Student: The target is a bacterial stress-response A/B barrel domain-containing protein, or one domain of it: MIRHIVMVKLPQEIRAEAVEAIEAGMAPLPGKLSEIKYMDVGANISSSPKAHDLAIVLDFEDEAGLGVFAADPDHKEVVSYIRSRAESISIVDYVL

The starting minibinder is: SEEEVLAESRALAAEIEEKLENGEATEEDLRRLQDMAEYLDKVVDTAQKAGKDGRELSEAGDDIAVTYNRVKAAQ

Folding the sequences together gives this model.
């Protein structure tokens, strides 16, 4: 099992709108892609200057499942949305 | 090669981040970042069609996009 975690920082002016849009874009993917074994999308609640604004947590059985997700057009649309706005994108993958 | 593309992308981002820190980033730098982003998208697509996830190439695209947004915000 592979856990894929993404954390995103967003400009303050668009933070709430962008978090909502990313959540909405991610929400249908588990119903579409059986490769997604777990998903959680969470908005930051901390006032810490070290906090990111949103975290995306995904579990895949293996690298092949991650590859299907990485190539999915609906997921790529969410990636494009994030890239056009993000001040920081941080990623970690690890084995469960 | 993927290694050459990654090295080129990382060098561009580092150069422009340094220019940004010095208040020297320009409209031309935005165009250079945009061109690299488009190139990386093509290379990622090619890797994925070949059965690879293109993870490092995608991460380089993320970094280019973040640098672009930081330069644009500093205008």
């Amino acid at each position: 099992m592979i856990r894929h975690i993404v954390m995103v920082k967003l400009p303050q002016e668009i933070r709430a709108e962008a978090v909502e849009a990313i959540e909405a874009g991610m929400a249908p993917l588990p119903g579409k892609l059986s490769e997604i074994k777990y998903m959680d999308v969470g908005a930051n609640i901390s006032s810490s200057p070290k906090a990111h604004d949103l975290a995306i947590v995904l579990d895949f059985e293996d690298e092949a499942g991650l590859g299907v997700f990485a190539a999915d057009p609906d997921h790529k649309e969410v990636v494009s949305y994030i890239r056009s706005r993000a001040e920081s994108i941080s990623i970690v993958d690890y084995v469960l | 090669s993927e290694e050459e593309v990654l090295a080129e992308s990382r060098a561009l981002a580092a150069e422009i981040e340094e220019k940004l820190e010095n208040g020297e980033a320009t409209e031309e730098d935005l165009r250079r970042l945009q061109d690299m982003a488009e190139y990386l998208d093509k290379v990622v697509d090619t890797a994925q069609k070949a059965g690879k996830d293109g993870r490092e190439l995608s991460e380089a695209g993320d970094d280019i996009a973040v640098t672009y947004n930081r330069v644009k915000a500093a205008q």

Where do they meet?

Tutor: The binder's second and third helices lie against a target surface that is part helix, part strand. The target's helical side presents Lys76 and Arg83, and its loop residue Ala86 leads into a strand carrying Glu87, Ser88, Ile89, Ile91 and Asp93. Every structure and outcome here is computed, with no experimental confirmation. Each candidate makes replacements in the best binder so far, the incumbent, and is compared with it.

Student: Binder Asn69 hydrogen-bonds to the backbone of target Arg83 and Ala86. Would Asn69 to Thr disrupt binding?

Tutor: Yes, predicted binding is severely disrupted, and the binder has no reliable placement. Threonine is shorter and branches early, so it probably cannot reach the same backbone groups.

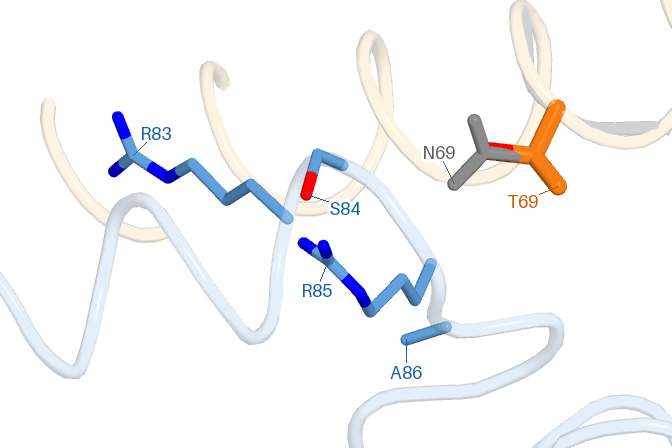
Asn69 to Thr is overlaid on the earlier pose, with the old side chain gray, the new one orange, and target Arg83 through Ala86 blue. Here and below, any dashes link polar atoms that lie close in one sampled model; the text follows the consensus of the predictions, so the two can differ.

Student: Binder Glu59 rests against target Ile91, while Thr67 has no lasting contact. Do Glu59 to His and Thr67 to Leu make a better or a worse binder?

Tutor: A better binder, by prediction, and the new incumbent. His59 still meets target Ile91 and Leu67 makes no consistent contact, while binder Arg70 loses its hydrogen bond to the backbone of target Glu87. A ring may suit the nonpolar isoleucine better than a carboxylate, and leucine favors helices, but either replacement could be responsible.

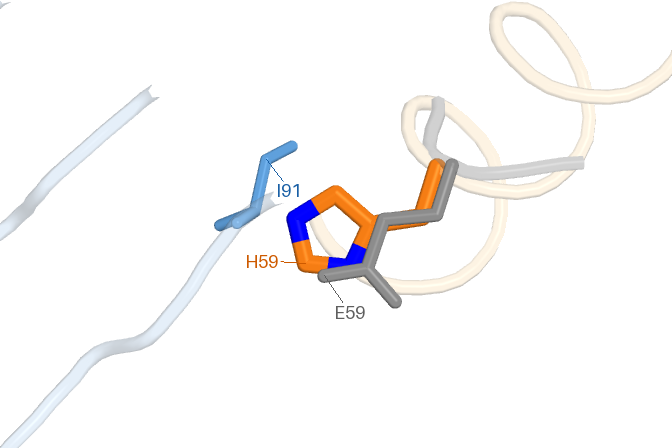
Glu59 to His is shown beside target Ile91.

Student: Binder Val66 lies against target Glu87, Ser88 and Ile89, and Arg70 now only grazes that Glu87. What would you anticipate from Val66 to Glu with Arg70 to Thr?

Tutor: A steep predicted decline, with no dependable bound arrangement. Adding a negative charge and removing a positive one near target Glu87 may create repulsion.

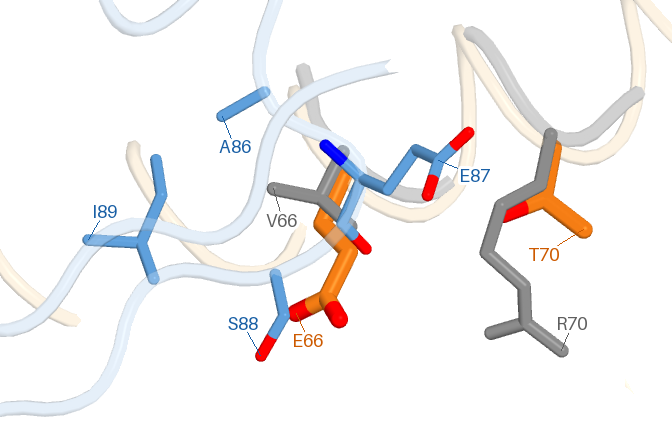
Val66 to Glu and Arg70 to Thr appear with target Ala86 through Ile89.

Student: Binder Gly54 sits in a loop without a regular partner, and Arg70 still grazes target Glu87. Up, down, or flat: binding after Gly54 to Ala and Arg70 to His?

Tutor: Up, in the prediction, so both join the incumbent. His70 hydrogen-bonds to the backbone of target Glu87. Binder Asp45 also gains a salt bridge to target Lys76, and binder Ser58 a hydrogen bond to target Arg83. Histidine may fit the strand better while alanine stiffens the loop, though their shares cannot be separated.

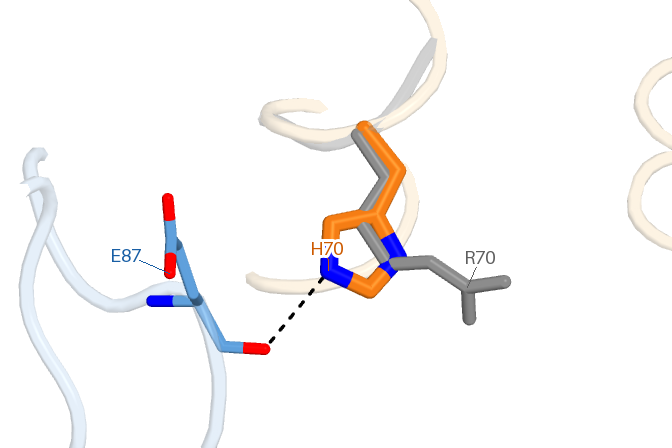
Arg70 to His is shown beside target Glu87.

Student: Does Asn69 to Asp help or hurt, given that asparagine's bonds to the target backbone at Arg83 and Ala86?

Tutor: It hurts predicted binding badly, leaving no credible pose. Aspartate has nearly the same shape but lacks the amide NH2, which suggests that the target's backbone carbonyls need a hydrogen-bond donor.

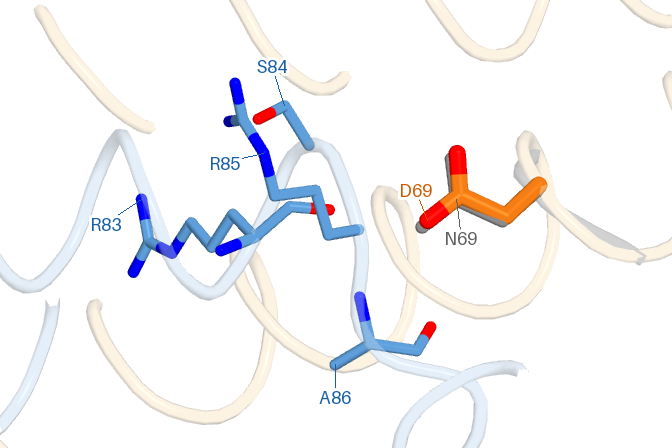
Asn69 to Asp is overlaid on the earlier pose near target Arg83 through Ala86.

Student: Binder Arg55 forms salt bridges with target Glu63 and Asp93 and touches target Leu66, while Ala65 sits against target Arg83. Would Arg55 to Lys with Ala65 to Asn help or hurt the interaction?

Tutor: Hurt, and greatly, as modelled. Lys55 keeps only the bridge to target Glu63, and Asn65 still touches target Arg83. Lysine probably cannot span both acids as arginine's broad tip does, and asparagine may add crowding.

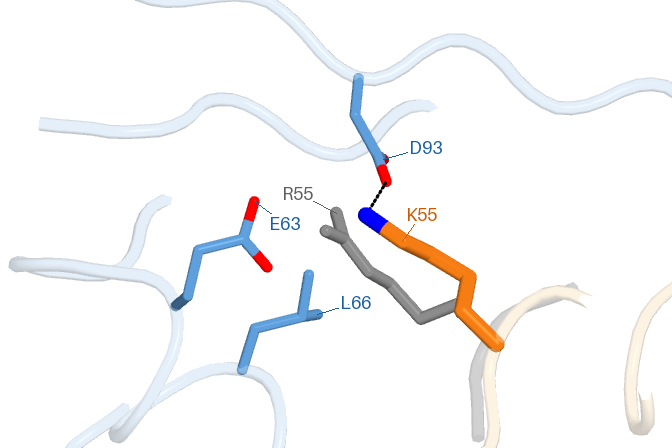
Arg55 to Lys appears with target Glu63, Leu66 and Asp93.

Student: Binder Asp62 pairs with the charge of target Arg83 and touches target Ile89, while Asn69 holds the target backbone. Would Asp62 to Pro with Asn69 to Ile disrupt binding?

Tutor: Yes, severe disruption is predicted, with no trustworthy placement. Neither new side chain can make the old polar bonds, and proline may also distort the third helix.

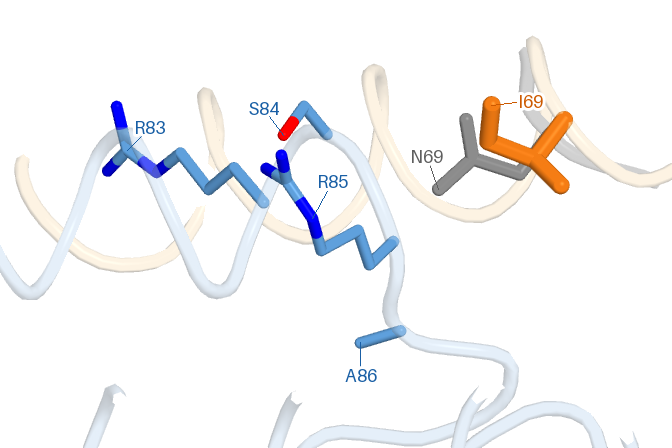
Asn69 to Ile is overlaid on the earlier pose beside target Arg83 through Ala86.

Student: Binder Asp45 bridges to target Lys76, and Val66 covers the target strand. Do Asp45 to Gly and Val66 to Asp give a better or a worse binder?

Tutor: A far worse one is expected, and its position is unresolved. Glycine gives up a salt bridge and may loosen the helix, while aspartate probably pays to bury a charge where valine sat.

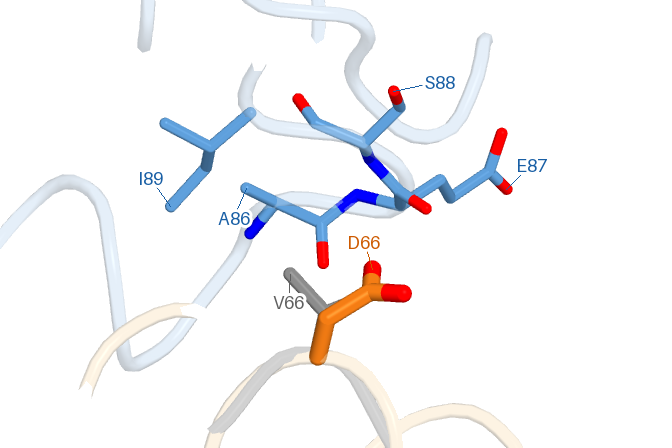
Val66 to Asp is superimposed on the earlier pose with target Ala86 through Ile89.

Student: Binder Asp41 forms a salt bridge with target Arg83. What would you anticipate from Asp41 to Trp?

Tutor: A predicted improvement, which enters the incumbent. Trp41 lies against target Lys76 and Arg83. Both have long hydrocarbon stems and positive tips that suit an aromatic ring, which plausibly outweighs the lost bridge. Elsewhere, binder Asp53 is no longer near the like charge of target Glu63, and binder Val66 loses touch with target Glu87.

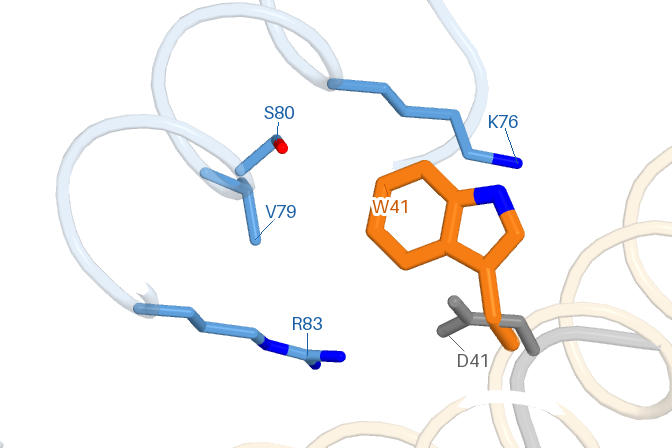
Asp41 to Trp is shown among target Lys76, Val79, Ser80 and Arg83.

Student: Binder Asp62 engages the side chain of target Arg83, and Asn69 its backbone. Up, down, or flat after Asp62 to Asn with Asn69 to Asp?

Tutor: Far down in predicted binding, with no settled pose. Net charge is preserved, so its location seems to matter. Asp69 was already damaging alone, which obscures the cost of Asn62.

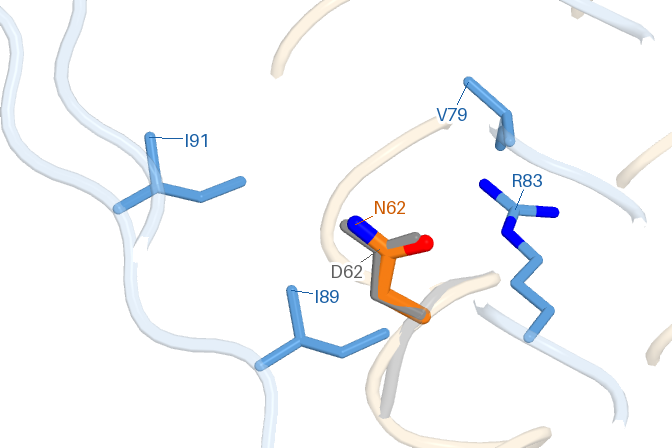
Asp62 to Asn is overlaid on the earlier pose with target Val79, Arg83, Ile89 and Ile91.

Student: Does Asp45 to Tyr with Asn69 to Gln help or hurt? The old residues hold target Lys76 and the backbone of target Arg83 and Ala86, respectively.

Tutor: It hurts heavily in the prediction, and no convincing complex emerges. Glutamine keeps the amide, but its extra carbon may misplace it. Tyrosine's inability to form the salt bridge could also contribute.

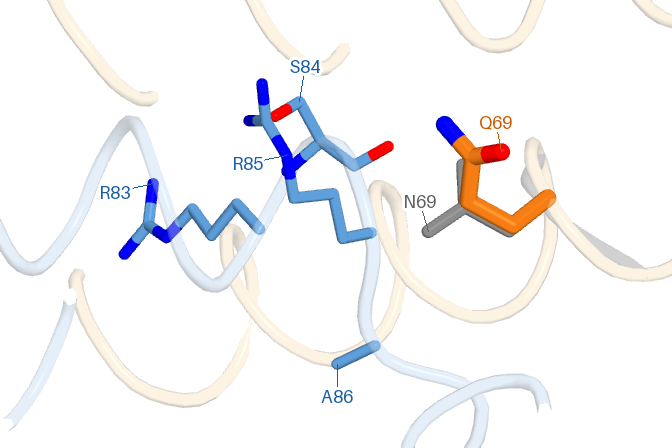
Asn69 to Gln is superimposed on the earlier pose near target Arg83 through Ala86.

Student: Binder Gln48 touches target Ala71 and hydrogen-bonds to target Lys76 and the backbone of target Ala70. Would Gln48 to Pro help or hurt the interaction?

Tutor: Hurt, by a large computed margin. Pro48 makes no persistent contact. Binder Trp41 shifts from target Arg83 toward Val79, and binder Ser58 loses a hydrogen bond to that arginine. Proline likely both removes useful bonds and disturbs the second helix.

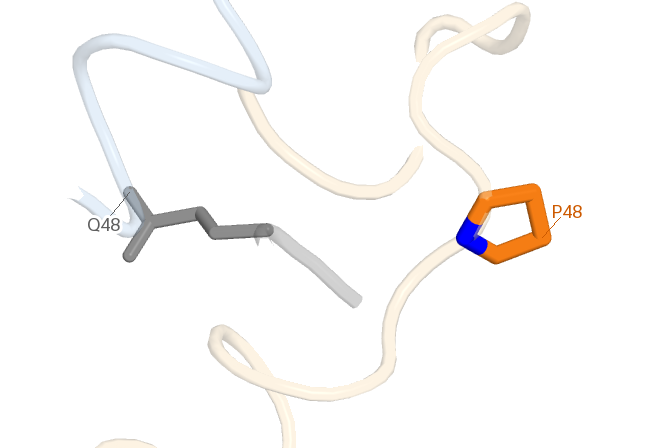
Gln48 to Pro is shown with the old binder superimposed on the new pose.

Student: Binder Arg55 spans target Glu63 and Asp93, and Asn69 bonds to the target backbone at the other end of the site. Would Arg55 to Asn with Asn69 to Phe disrupt binding?

Tutor: Yes, modelled binding falls sharply, and the placement is uncertain. Asparagine lacks the charge and phenylalanine the donor, so the third helix probably loses its hold at both ends.

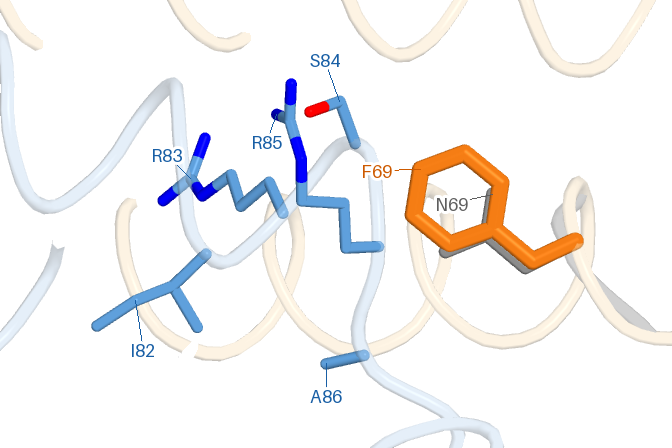
Asn69 to Phe is overlaid on the earlier pose beside target Ile82 through Ala86.

Student: Binder Gly61 just brushes target Arg83. Does Gly61 to Ser make a better or a worse binder?

Tutor: A worse binder, by prediction, although Ser61 gains a hydrogen bond to target Arg83. The contacts do not explain the decline, so an added bond is no guarantee of progress.

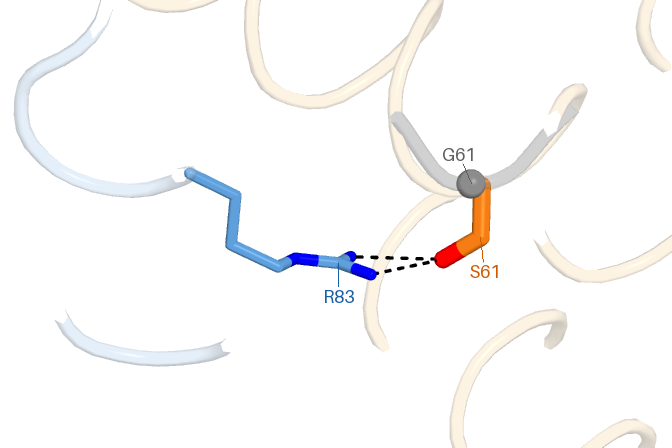
Gly61 to Ser is shown beside target Arg83.

Student: What would you anticipate from Gly61 to Leu with Asp62 to Gly? That glycine skims target Arg83, and the aspartate contacts target Arg83 and Ile89.

Tutor: A large predicted decline, without a reliable pose. Leucine may crowd the arginine just as glycine takes away its charged partner.

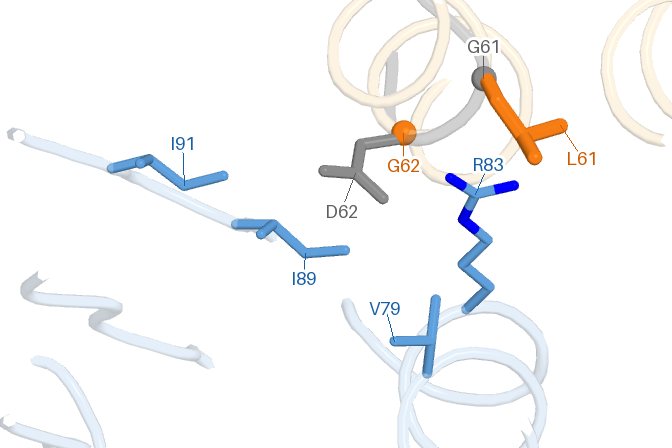
Gly61 to Leu and Asp62 to Gly are overlaid on the earlier pose with target Val79, Arg83, Ile89 and Ile91.

Student: Binder Gln48 contacts target Ala70, Ala71 and Lys76, and Ala65 adjoins target Arg83. Up, down, or flat after Gln48 to Trp with Ala65 to Asp?

Tutor: Sharply down, as computed. Trp48 rests on target Leu66, Gly67 and Ala70 without glutamine's hydrogen bonds, and Asp65 touches target Arg83 without forming a salt bridge. Binder Trp41 loses target Lys76, and binder Ser58 its bonds to target Arg83. Like charges also approach: binder Lys49 near target Lys76, and binder Asp53 near target Glu63. The larger side chains may be nudging the whole interface out of alignment.

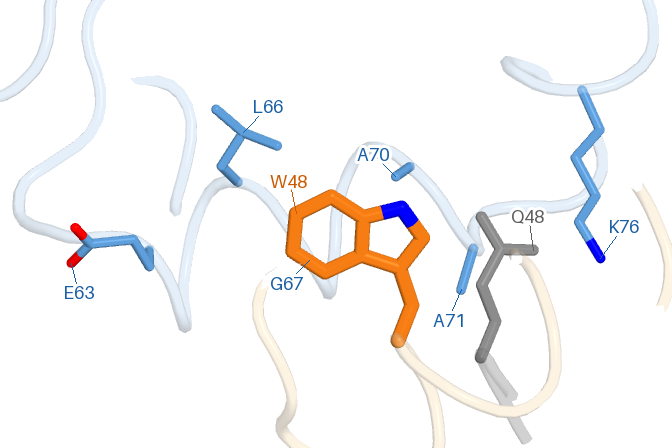
Gln48 to Trp appears with target Glu63, Leu66, Gly67, Ala70, Ala71 and Lys76.

Student: Binder Ala65 meets target Arg83, and His70 bonds to the backbone of target Glu87. Does Ala65 to Glu with His70 to Arg help or hurt?

Tutor: It hurts predicted binding greatly. Glu65 touches target Arg83 with no salt bridge, and Arg70 hardly reaches target Glu87, though binder Val66 regains contact there. Binder Trp41 loses target Lys76, and binder Gln48 loses target Ala70 and Ala71. Extra bulk at position 65, the missing histidine bond, or both could be responsible.

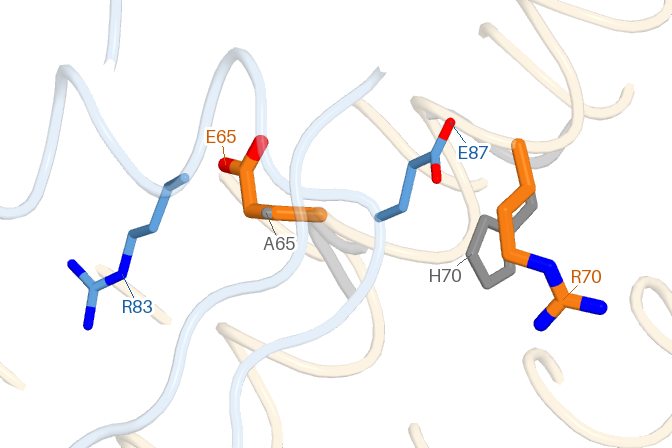
Ala65 to Glu and His70 to Arg are shown with target Arg83 and Glu87.

Student: Would Ala65 to Thr with Asn69 to Asp help or hurt? Both old residues contact target Arg83, and the asparagine also holds target Ala86.

Tutor: Hurt, severely, according to the prediction, with no clear docking position. Losing the donor at position 69 could account for that alone, so this says little about threonine.

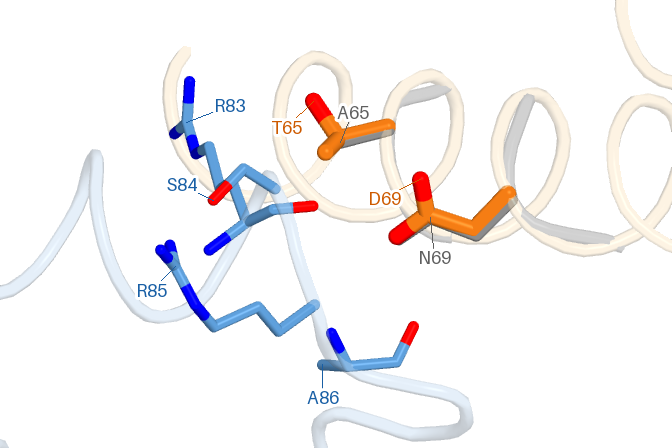
Ala65 to Thr and Asn69 to Asp are overlaid on the earlier pose near target Arg83 through Ala86.

Student: Binder Val66 nestles against target Ser88 and Ile89. Would Val66 to Ala disrupt binding?

Tutor: Yes, predicted binding drops steeply, and the binder cannot be placed with assurance. Alanine adds no charge and suits a helix, so the likely cause is lost nonpolar bulk against the strand. That also fits the candidates with acidic residues here.

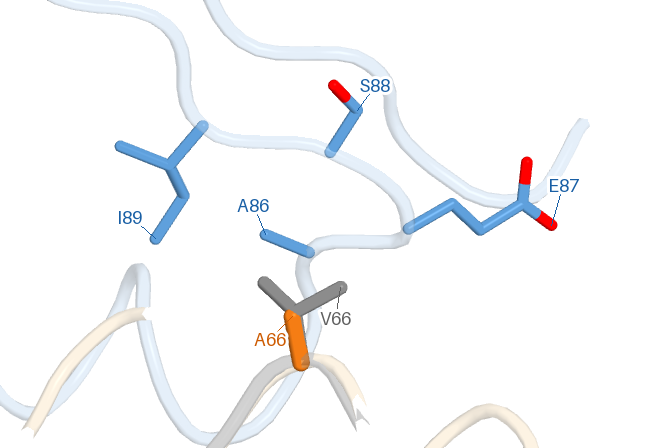
Val66 to Ala is superimposed on the earlier pose with target Ala86 through Ile89.

Student: Which design is best overall?

Tutor: The incumbent carrying Asp41 to Trp, Gly54 to Ala, Glu59 to His, Thr67 to Leu and Arg70 to His. It is predicted to bind far better than the start, with a confidently modelled interface.

Its sequence is: SEEEVLAESRALAAEIEEKLENGEATEEDLRRLQDMAEYLWKVVDTAQKAGKDARELSHAGDDIAVLYNHVKAAQ

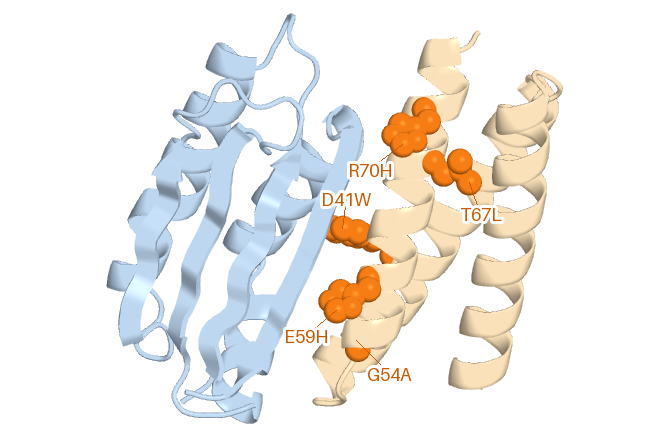
The final complex shows the target in pale blue and the binder in pale orange, with side chains that differ from the start as orange spheres.

Student: What does this target want from a binder?

Tutor: The predictions favor a binder that surrounds target Arg83 and covers the neighboring strand. Single replacements give the clearest evidence: Asn69 as a short amide bonding to the target backbone, Val66 as nonpolar bulk on target Ser88 and Ile89, and Trp41 as an aromatic surface against target Lys76 and Arg83. They also favor Gln48 over proline, and Gly61 over serine.

Other preferences rest on paired replacements and are less certain. The favored binder keeps Arg55 between target Glu63 and Asp93, Asp45 opposite target Lys76, and Asp62 and a small Ala65 beside target Arg83, which binder Ser58 also hydrogen-bonds. Along the target strand, it places His59 on Ile91 and His70 at the backbone of Glu87.

The predictions argue against replacing Asn69, shrinking or charging Val66, adding bulk at binder positions 61 and 65, or putting proline in the contacting helices. Nor do they reward every acid near target Arg83: at binder position 41, aromatic packing is favored over a salt bridge.